Designing a minibinder against a Deinococcus response regulator

This site asks a binder to cover exposed leucine and phenylalanine side chains while accommodating a crowd of carboxylates next to them. It belongs to a Deinococcus response regulator with a CheY-like receiver domain and a winged-helix DNA-binding domain.

The target sequence, possibly just one domain: MAAHRILLVEDNELDIELAQLVFQERGLDGQVAVARDGQEALDYLRRRGVFESRPEGHPALVLLDLNMPRVSGFQVLSSVKNDPDLRHVPIVVFSTSKVDRTACEELGADDYVPKPSSFEAFLSTMQDLTNTWLDHLSA

The starting 90-residue minibinder: MSRRPTLKDVLKNIKPVEVEVKDKNGREYDGTFEEFPYGDKYLLWLQMKDGDDILRISAIVDEDGKIISADVESDNFNIDDLDLTFKIKR

The predicted pose of the binder on its target:
């Protein structure tokens, strides 16, 4: 019926599982699509390939890792933000690549959030991201 | 349906574990990983400085310590540069 609320673009299976723990706690199960490389992300957003039959609409949030094979996160970000049909989709870069903040901002990222260095901090950061970017009203 | 633990259970069960990691050139990455049980698997994580690089090693292993998935993130290396073997010291 509607597109998933979150598109998680991430190839690291551990990071996917950690994000899923937070999504489960937040009641977002079934509202998250996972793309494991940049091409899958673009196919999802453009409703191509294995995503041709998905419902129309855009996710409320794209969480984008920069360090991916084949089509890099920079290519995803550039491709989305240069496309008139997609450029309004919120993209938050969530990556270990701390030196790339300026490049992401120049390409139109809506935020740049470095991945923390511990499980607890990672999970806390994911909770904060879901609170900030999804339309829940809790204080 | 899901065997995924709760967030609170995960946070309470994070424990250090010593792991020996070697790459294809014989370099060792001895250190203490963060480990926690995750259903019938374990998640392992190490992030460390390697010069001016930040090296992140992550893995999902089964109850016997067999690698199901492993990844390395580094500014200077990719996973093809590292042929990792893991040995968990318990």
């Amino acid at each position: 019926m509607a597109a998933h609320r979150i598109l998680l673009v991430e190839d690291n299976e551990l990071d996917i599982e950690l994000a899923q723990l937070v999504f489960q706690e937040r009641g977002l199960d079934g509202q998250v699509a996972v793309a494991r490389d940049g091409q899958e992300a673009l196919d999802y957003l453009r409703r191509r390939g294995v995503f041709e039959s998905r419902p129309e609409g855009h996710p409320a949030l794209v969480l984008l890792d920069l360090n991916m094979p084949r089509v890099s996160g920079f290519q995803v970000l550039s491709s989305v933000k240069n496309d008139p049909d997609l450029r309004h989709v919120p993209i938050v870069v969530f990556s270990t690549s701390k030196v790339d903040r300026t490049a992401c901002e120049e390409l139109g990222a809506d935020d740049y959030v470095p991945k923390p260095s511990s499980f607890e901090a990672f999970l806390s950061t994911m909770q904060d991201l879901t609170n900030t970017w999804l339309d829940h009203l809790s204080a | 349906m899901s065997r995924r633990p709760t967030l609170k259970d995960v946070l309470k069960n994070i424990k250090p574990v010593e792991v020996e990691v070697k790459d294809k050139n014989g370099r060792e990455y001895d250190g203490t990983f963060e480990e926690f049980p995750y259903g019938d698997k374990y998640l392992l994580w190490l992030q460390m400085k390697d010069g001016d690089d930040i090296l992140r090693i992550s893995a999902i292993v089964d109850e016997d310590g067999k690698i199901i998935s492993a990844d390395v993130e580094s500014d200077n290396f990719n996973i093809d540069d590292l042929d990792l073997t893991f040995k968990i010291k318990r």

The binder's N-terminal loop and first helix lie against target L21, Q24 and L123. Its sheet runs across target F119 and L14 to an acidic cluster of E10, D11, D15 and D65. All structures and binding effects here are computed, not measured. Each round mutates the template, the best design so far, and is judged against it.

Round 1. With R4L and E73K, predicted affinity decreases. In the template, loop residue R4 forms a salt bridge with target E17, and E73 on strand 5 hydrogen-bonds to target N12 and T96. Lysine might seem suited to the nearby acids, but the variant cannot be placed reliably, so the cause stays open.

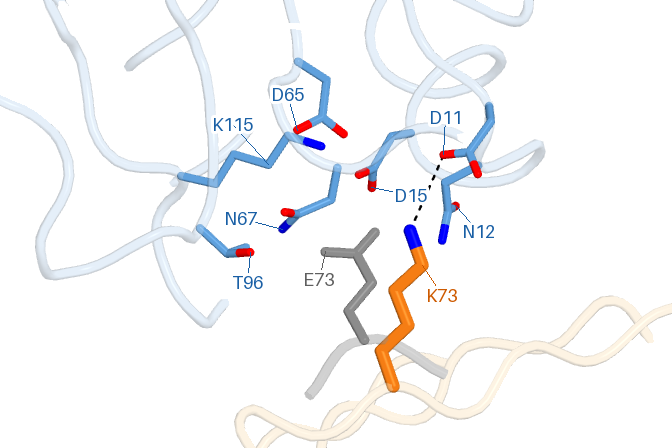
E73K near target N12, D15 and D65, with the old side chain gray, the new one orange and target residues blue. Here and below, any dashes link polar atoms that lie close in one sampled model; a bond that most other predictions lack is treated as absent in the text.

Round 2. R4E and E34Q leave computed binding about the same, and the template stays. Glutamate at binder position 4 makes no lasting contact, suggesting that the arginine's salt bridge is dispensable. On strand 2, glutamine preserves E34's hydrogen bond to the backbone of target F119 and adds one to that of S117.

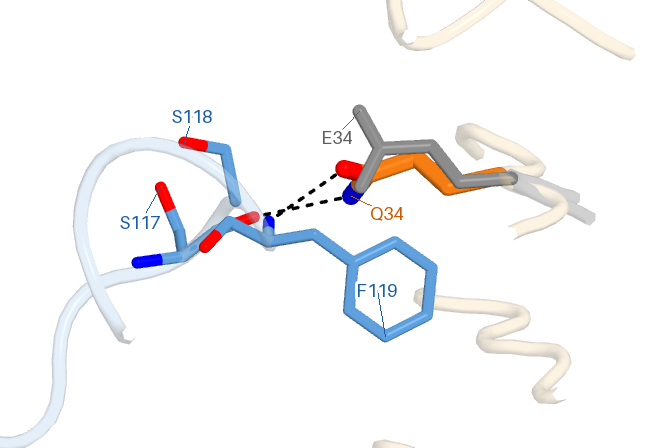
E34Q beside target S117, S118 and F119.

Round 3. R4P with R56Q is less likely to bind, by the model. R56 on strand 4 pairs with target D15, a charge interaction that glutamine cannot reproduce, while proline restricts the N-terminal loop. Either could matter, and no dependable pose emerges.

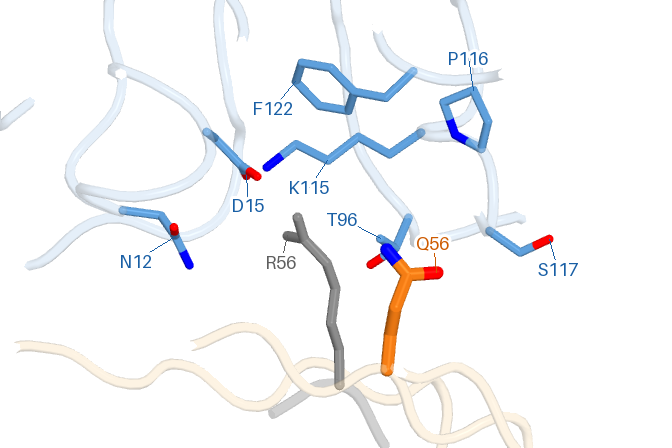
R56Q near target D15, K115 and P116.

Round 4. E34L and E35D make computed binding go down. The binder's E35 only grazes target F119, whereas E34 hydrogen-bonds to its backbone. The variant's placement is uncertain, but leucine's inability to make that bond is the likelier explanation.

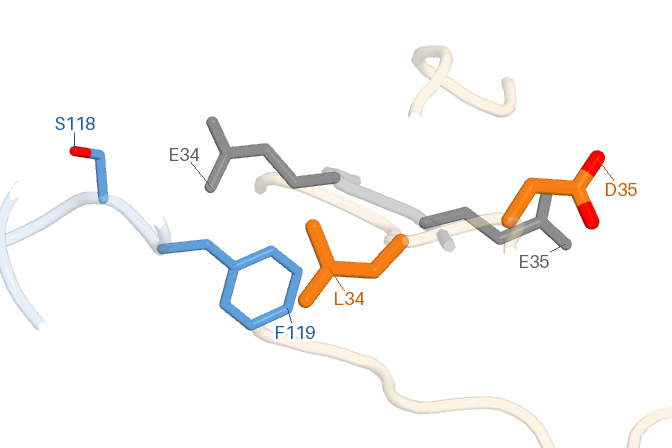
E34L and E35D laid onto the template's pose, beside target S118 and F119.

Round 5. After Y38I and S58V, predicted affinity decreases sharply. Both mutations remove a hydroxyl from the binder's sheet: Y38 hydrogen-bonds to target E17, and S58 to target N12. Branched hydrocarbons may fit poorly against these polar partners, though there is no trustworthy pose to check.

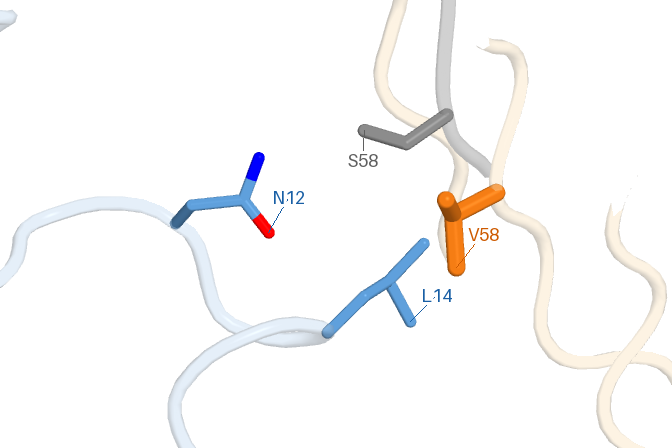
S58V next to target N12 and L14.

Round 6. With W45L and Q47A, predicted affinity increases, and this becomes the template. On strand 3, tryptophan spans six target residues, including L14, L18 and F122, while leucine keeps only S118 and F119. Alanine still touches target S117, and binder I60 now reaches target L14. The smaller pair may let the sheet settle more comfortably.

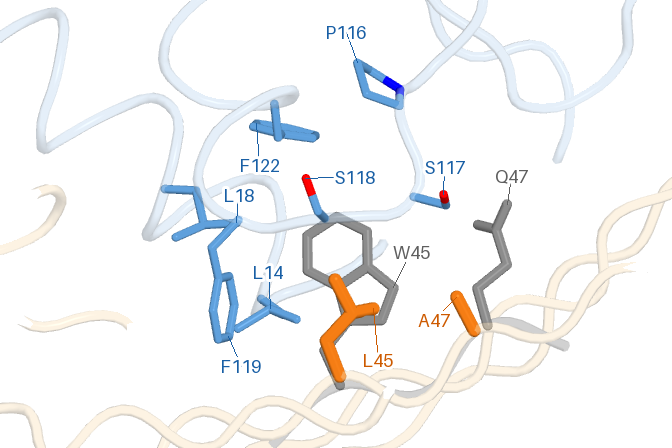
W45L and Q47A among target L14, L18, S117, S118 and F119.

Round 7. E34I plus R56S is much less likely to bind, by the model. The pair removes the side chains that bond to the backbone of target F119 and pair with target D15. Losing two polar anchors together plausibly explains why no convincing complex forms.

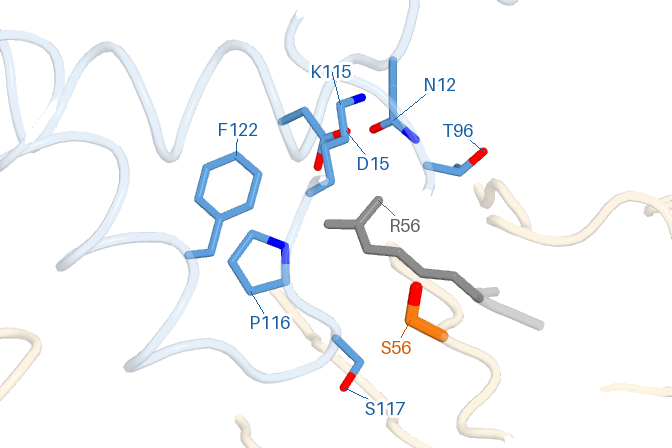
R56S near target D15, K115 and P116.

Round 8. L7I, D71K and E73D make computed binding go up, and all three enter the template. On strand 5, D71 faces a like charge in target D11; lysine instead forms salt bridges with target D11 and D65 and hydrogen-bonds to the backbone of N67. The shorter D73 no longer crowds target E10, and I7 in the helix adds contact with target L21. The charge reversal is an appealing explanation, but it is not tested alone.

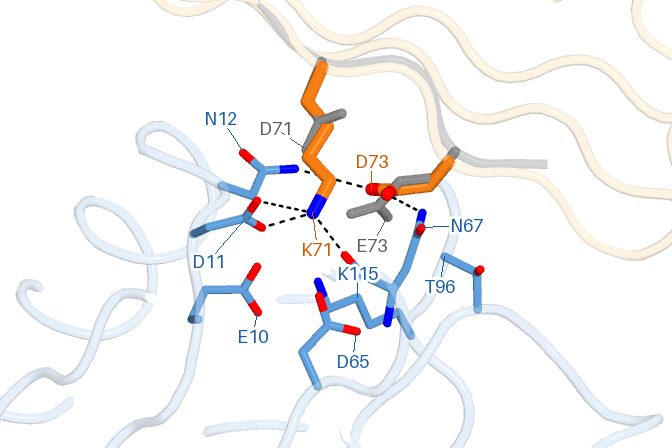
E73D and D71K facing target E10, D11, D65 and N67.

Round 9. Predicted affinity decreases steeply with P5K, L44T and D75P. Lysine gives up most of proline's packing against target L21, and the loop at binder position 75 loses its hydrogen bond to target S97. Binder L44 hardly meets the target, so any cost of threonine there probably comes through the fold.

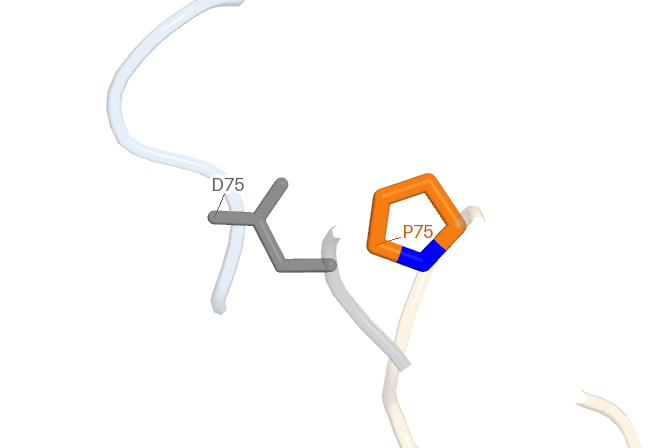
D75P, with the old binder laid onto the new pose and no target residue close enough to draw.

Round 10. For E34V, L44I and K71L, computed binding goes down a long way. Leucine at 71 still touches target D11 and N12 but has no charge to offer the acids, and valine at 34 loses the bond to the backbone of target F119. These polar losses seem more important than L44I, which remains almost out of contact.

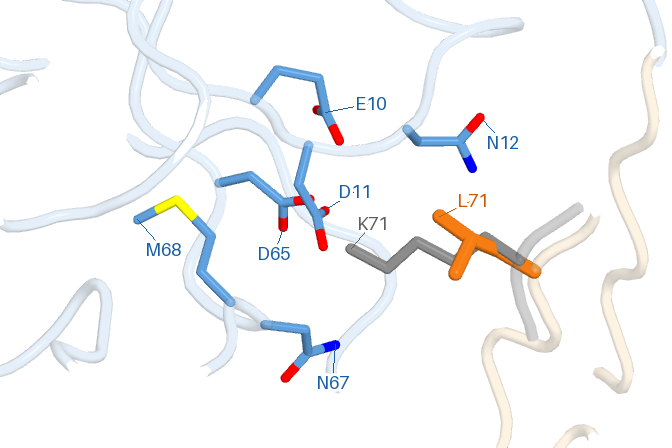
K71L against target D11, N12, D65 and N67.

Round 11. Y38K and L45W give a design far less likely to bind, by the model. Lysine forms a salt bridge with target E17, and tryptophan regains its broad footprint. However, binder L43 loses target F119, I60 loses target L14, and R56 loses its bond to the backbone of target P116. The large ring may displace its neighbours, although the lysine could share the blame.

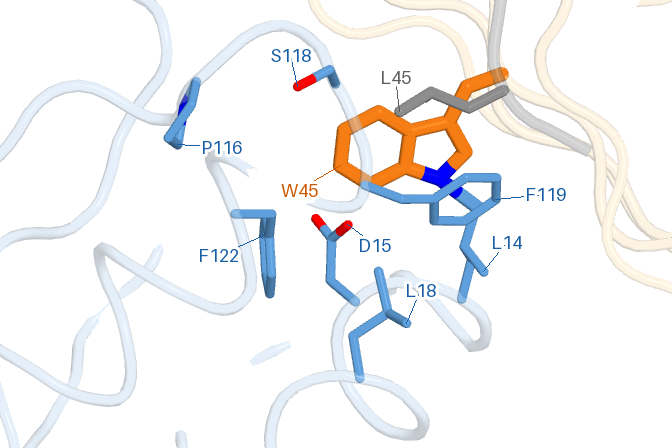
L45W among target L14, L18, F119 and F122.

Round 12. Y38D and S58G increase predicted affinity, and both are carried forward. Aspartate gives up tyrosine's contacts with target E17 and L21, and glycine drops the hydrogen bond to target N12. Meanwhile binder L45 gains target L14 and S117, and R56 rests against target K115. Removing bulk may allow a closer fit, since the mutated residues' own contacts do not explain the gain.

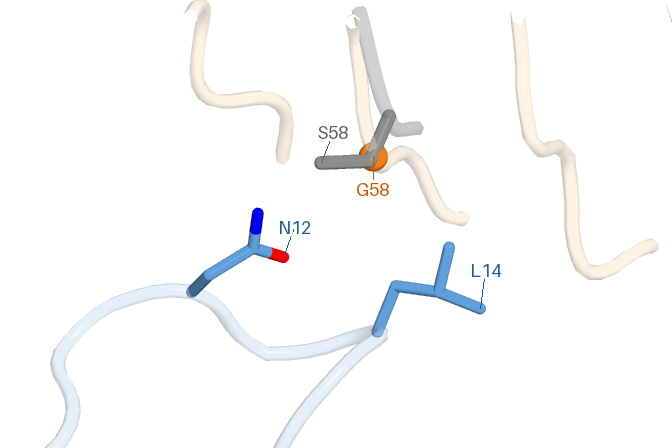
S58G next to target N12 and L14.

Round 13. Computed binding goes down with E35Q and D53E. The new side chains merely brush target F119 and K98, respectively. Elsewhere, backbone hydrogen bonds from binder S74 and D75 to target T96 and K98 disappear, which may account for the decline, though the link to these mild mutations is unclear.

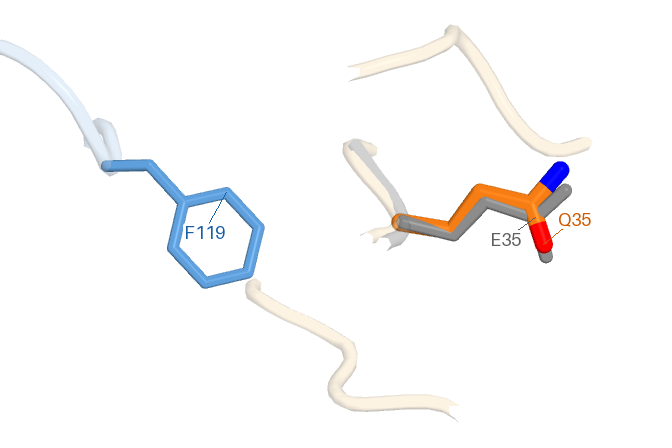
E35Q beside target F119.

Round 14. With E34R and A59E, predicted affinity decreases greatly. Arginine's side chain cannot accept a hydrogen bond from the backbone of target F119 as glutamate can. A59 on strand 4 scarcely contacts target L14, and a larger, charged residue there might disturb the fold. Without a reliable pose, both ideas remain conjecture.

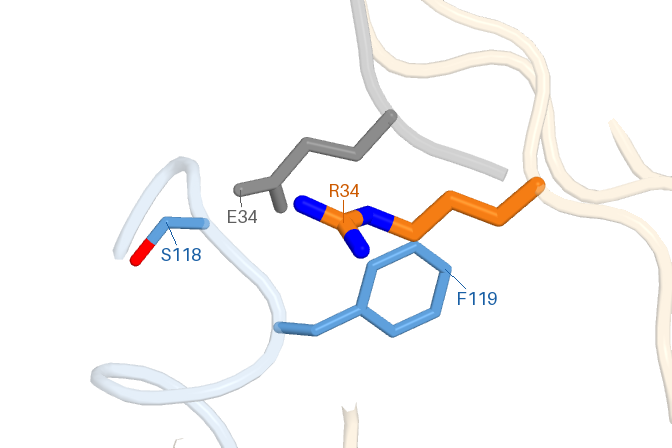
E34R laid onto the template's pose, beside target S118 and F119.

Round 15. L44S and I60V make the design much less likely to bind, by the model. Valine, one carbon smaller, keeps target E13 but loses L14, and binder L43 slips off target F119. The backbone bonds to target T96 and K98 also go. Serine at 44 may weaken the support beneath the sheet, but the two mutations cannot be separated.

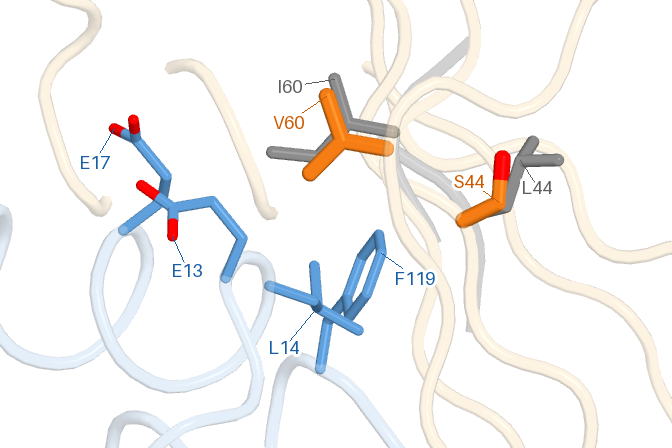
I60V and L44S with target E13, L14, E17 and F119.

Round 16. On introducing P5K, L84V and T85K, computed binding goes down. Lysine at 5 again loosens contact with target L21, while binder positions 84 and 85 have no consistent target partner before or after. The backbone bonds to target T96 and K98 are lost here too, suggesting an indirect effect.

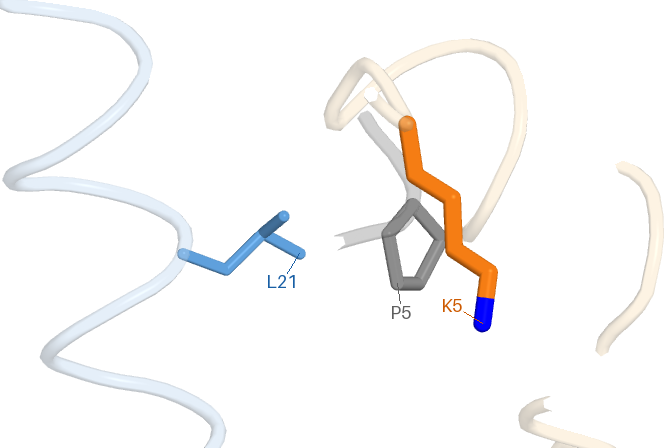
P5K beside target L21.

The best design is the template from round 12, carrying L7I, Y38D, W45L, Q47A, S58G, D71K and E73D. Its predicted affinity is far above that of the start, and its interface is modelled with confidence.

Its sequence: MSRRPTIKDVLKNIKPVEVEVKDKNGREYDGTFEEFPDGDKYLLLLAMKDGDDILRIGAIVDEDGKIISAKVDSDNFNIDDLDLTFKIKR

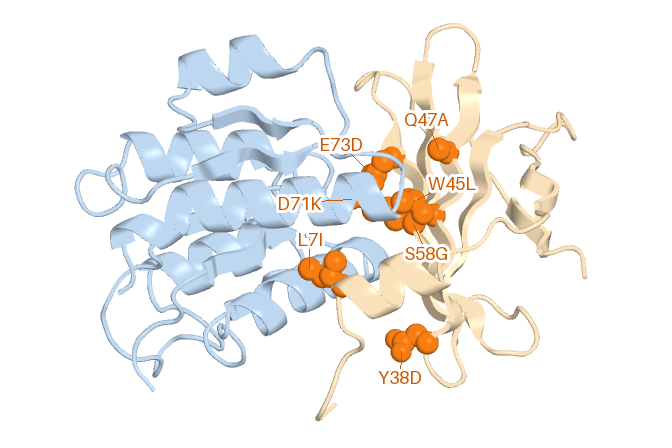
The final complex, with the target pale blue, the binder pale orange and side chains that differ from the start as orange spheres.

Over this target's hydrophobic surface, the predictions favor medium-sized aliphatic side chains: binder L43, L45 and I60 across target L14 and F119, and I7 against target V22 and L123. Binder I14 and F36 also cover target F119, and P5 covers target L21. Smaller residues at binder positions 45 and 47, and at 38 and 58, are favored as pairs, even at the cost of direct contacts.

Around that patch, the predictions favor matched polar groups: binder K71 for target D11 and D65, R56 for target D15, and glutamate or glutamine at 34 for the backbone of target F119. The backbone at binder 74 and 75 should stay paired with target T96 and K98. Judging from mutations made in combination, the things to avoid are aliphatic residues or arginine at 34, loss of positive charge at 56 or 71, renewed bulk at 45, and small polar replacements for L44.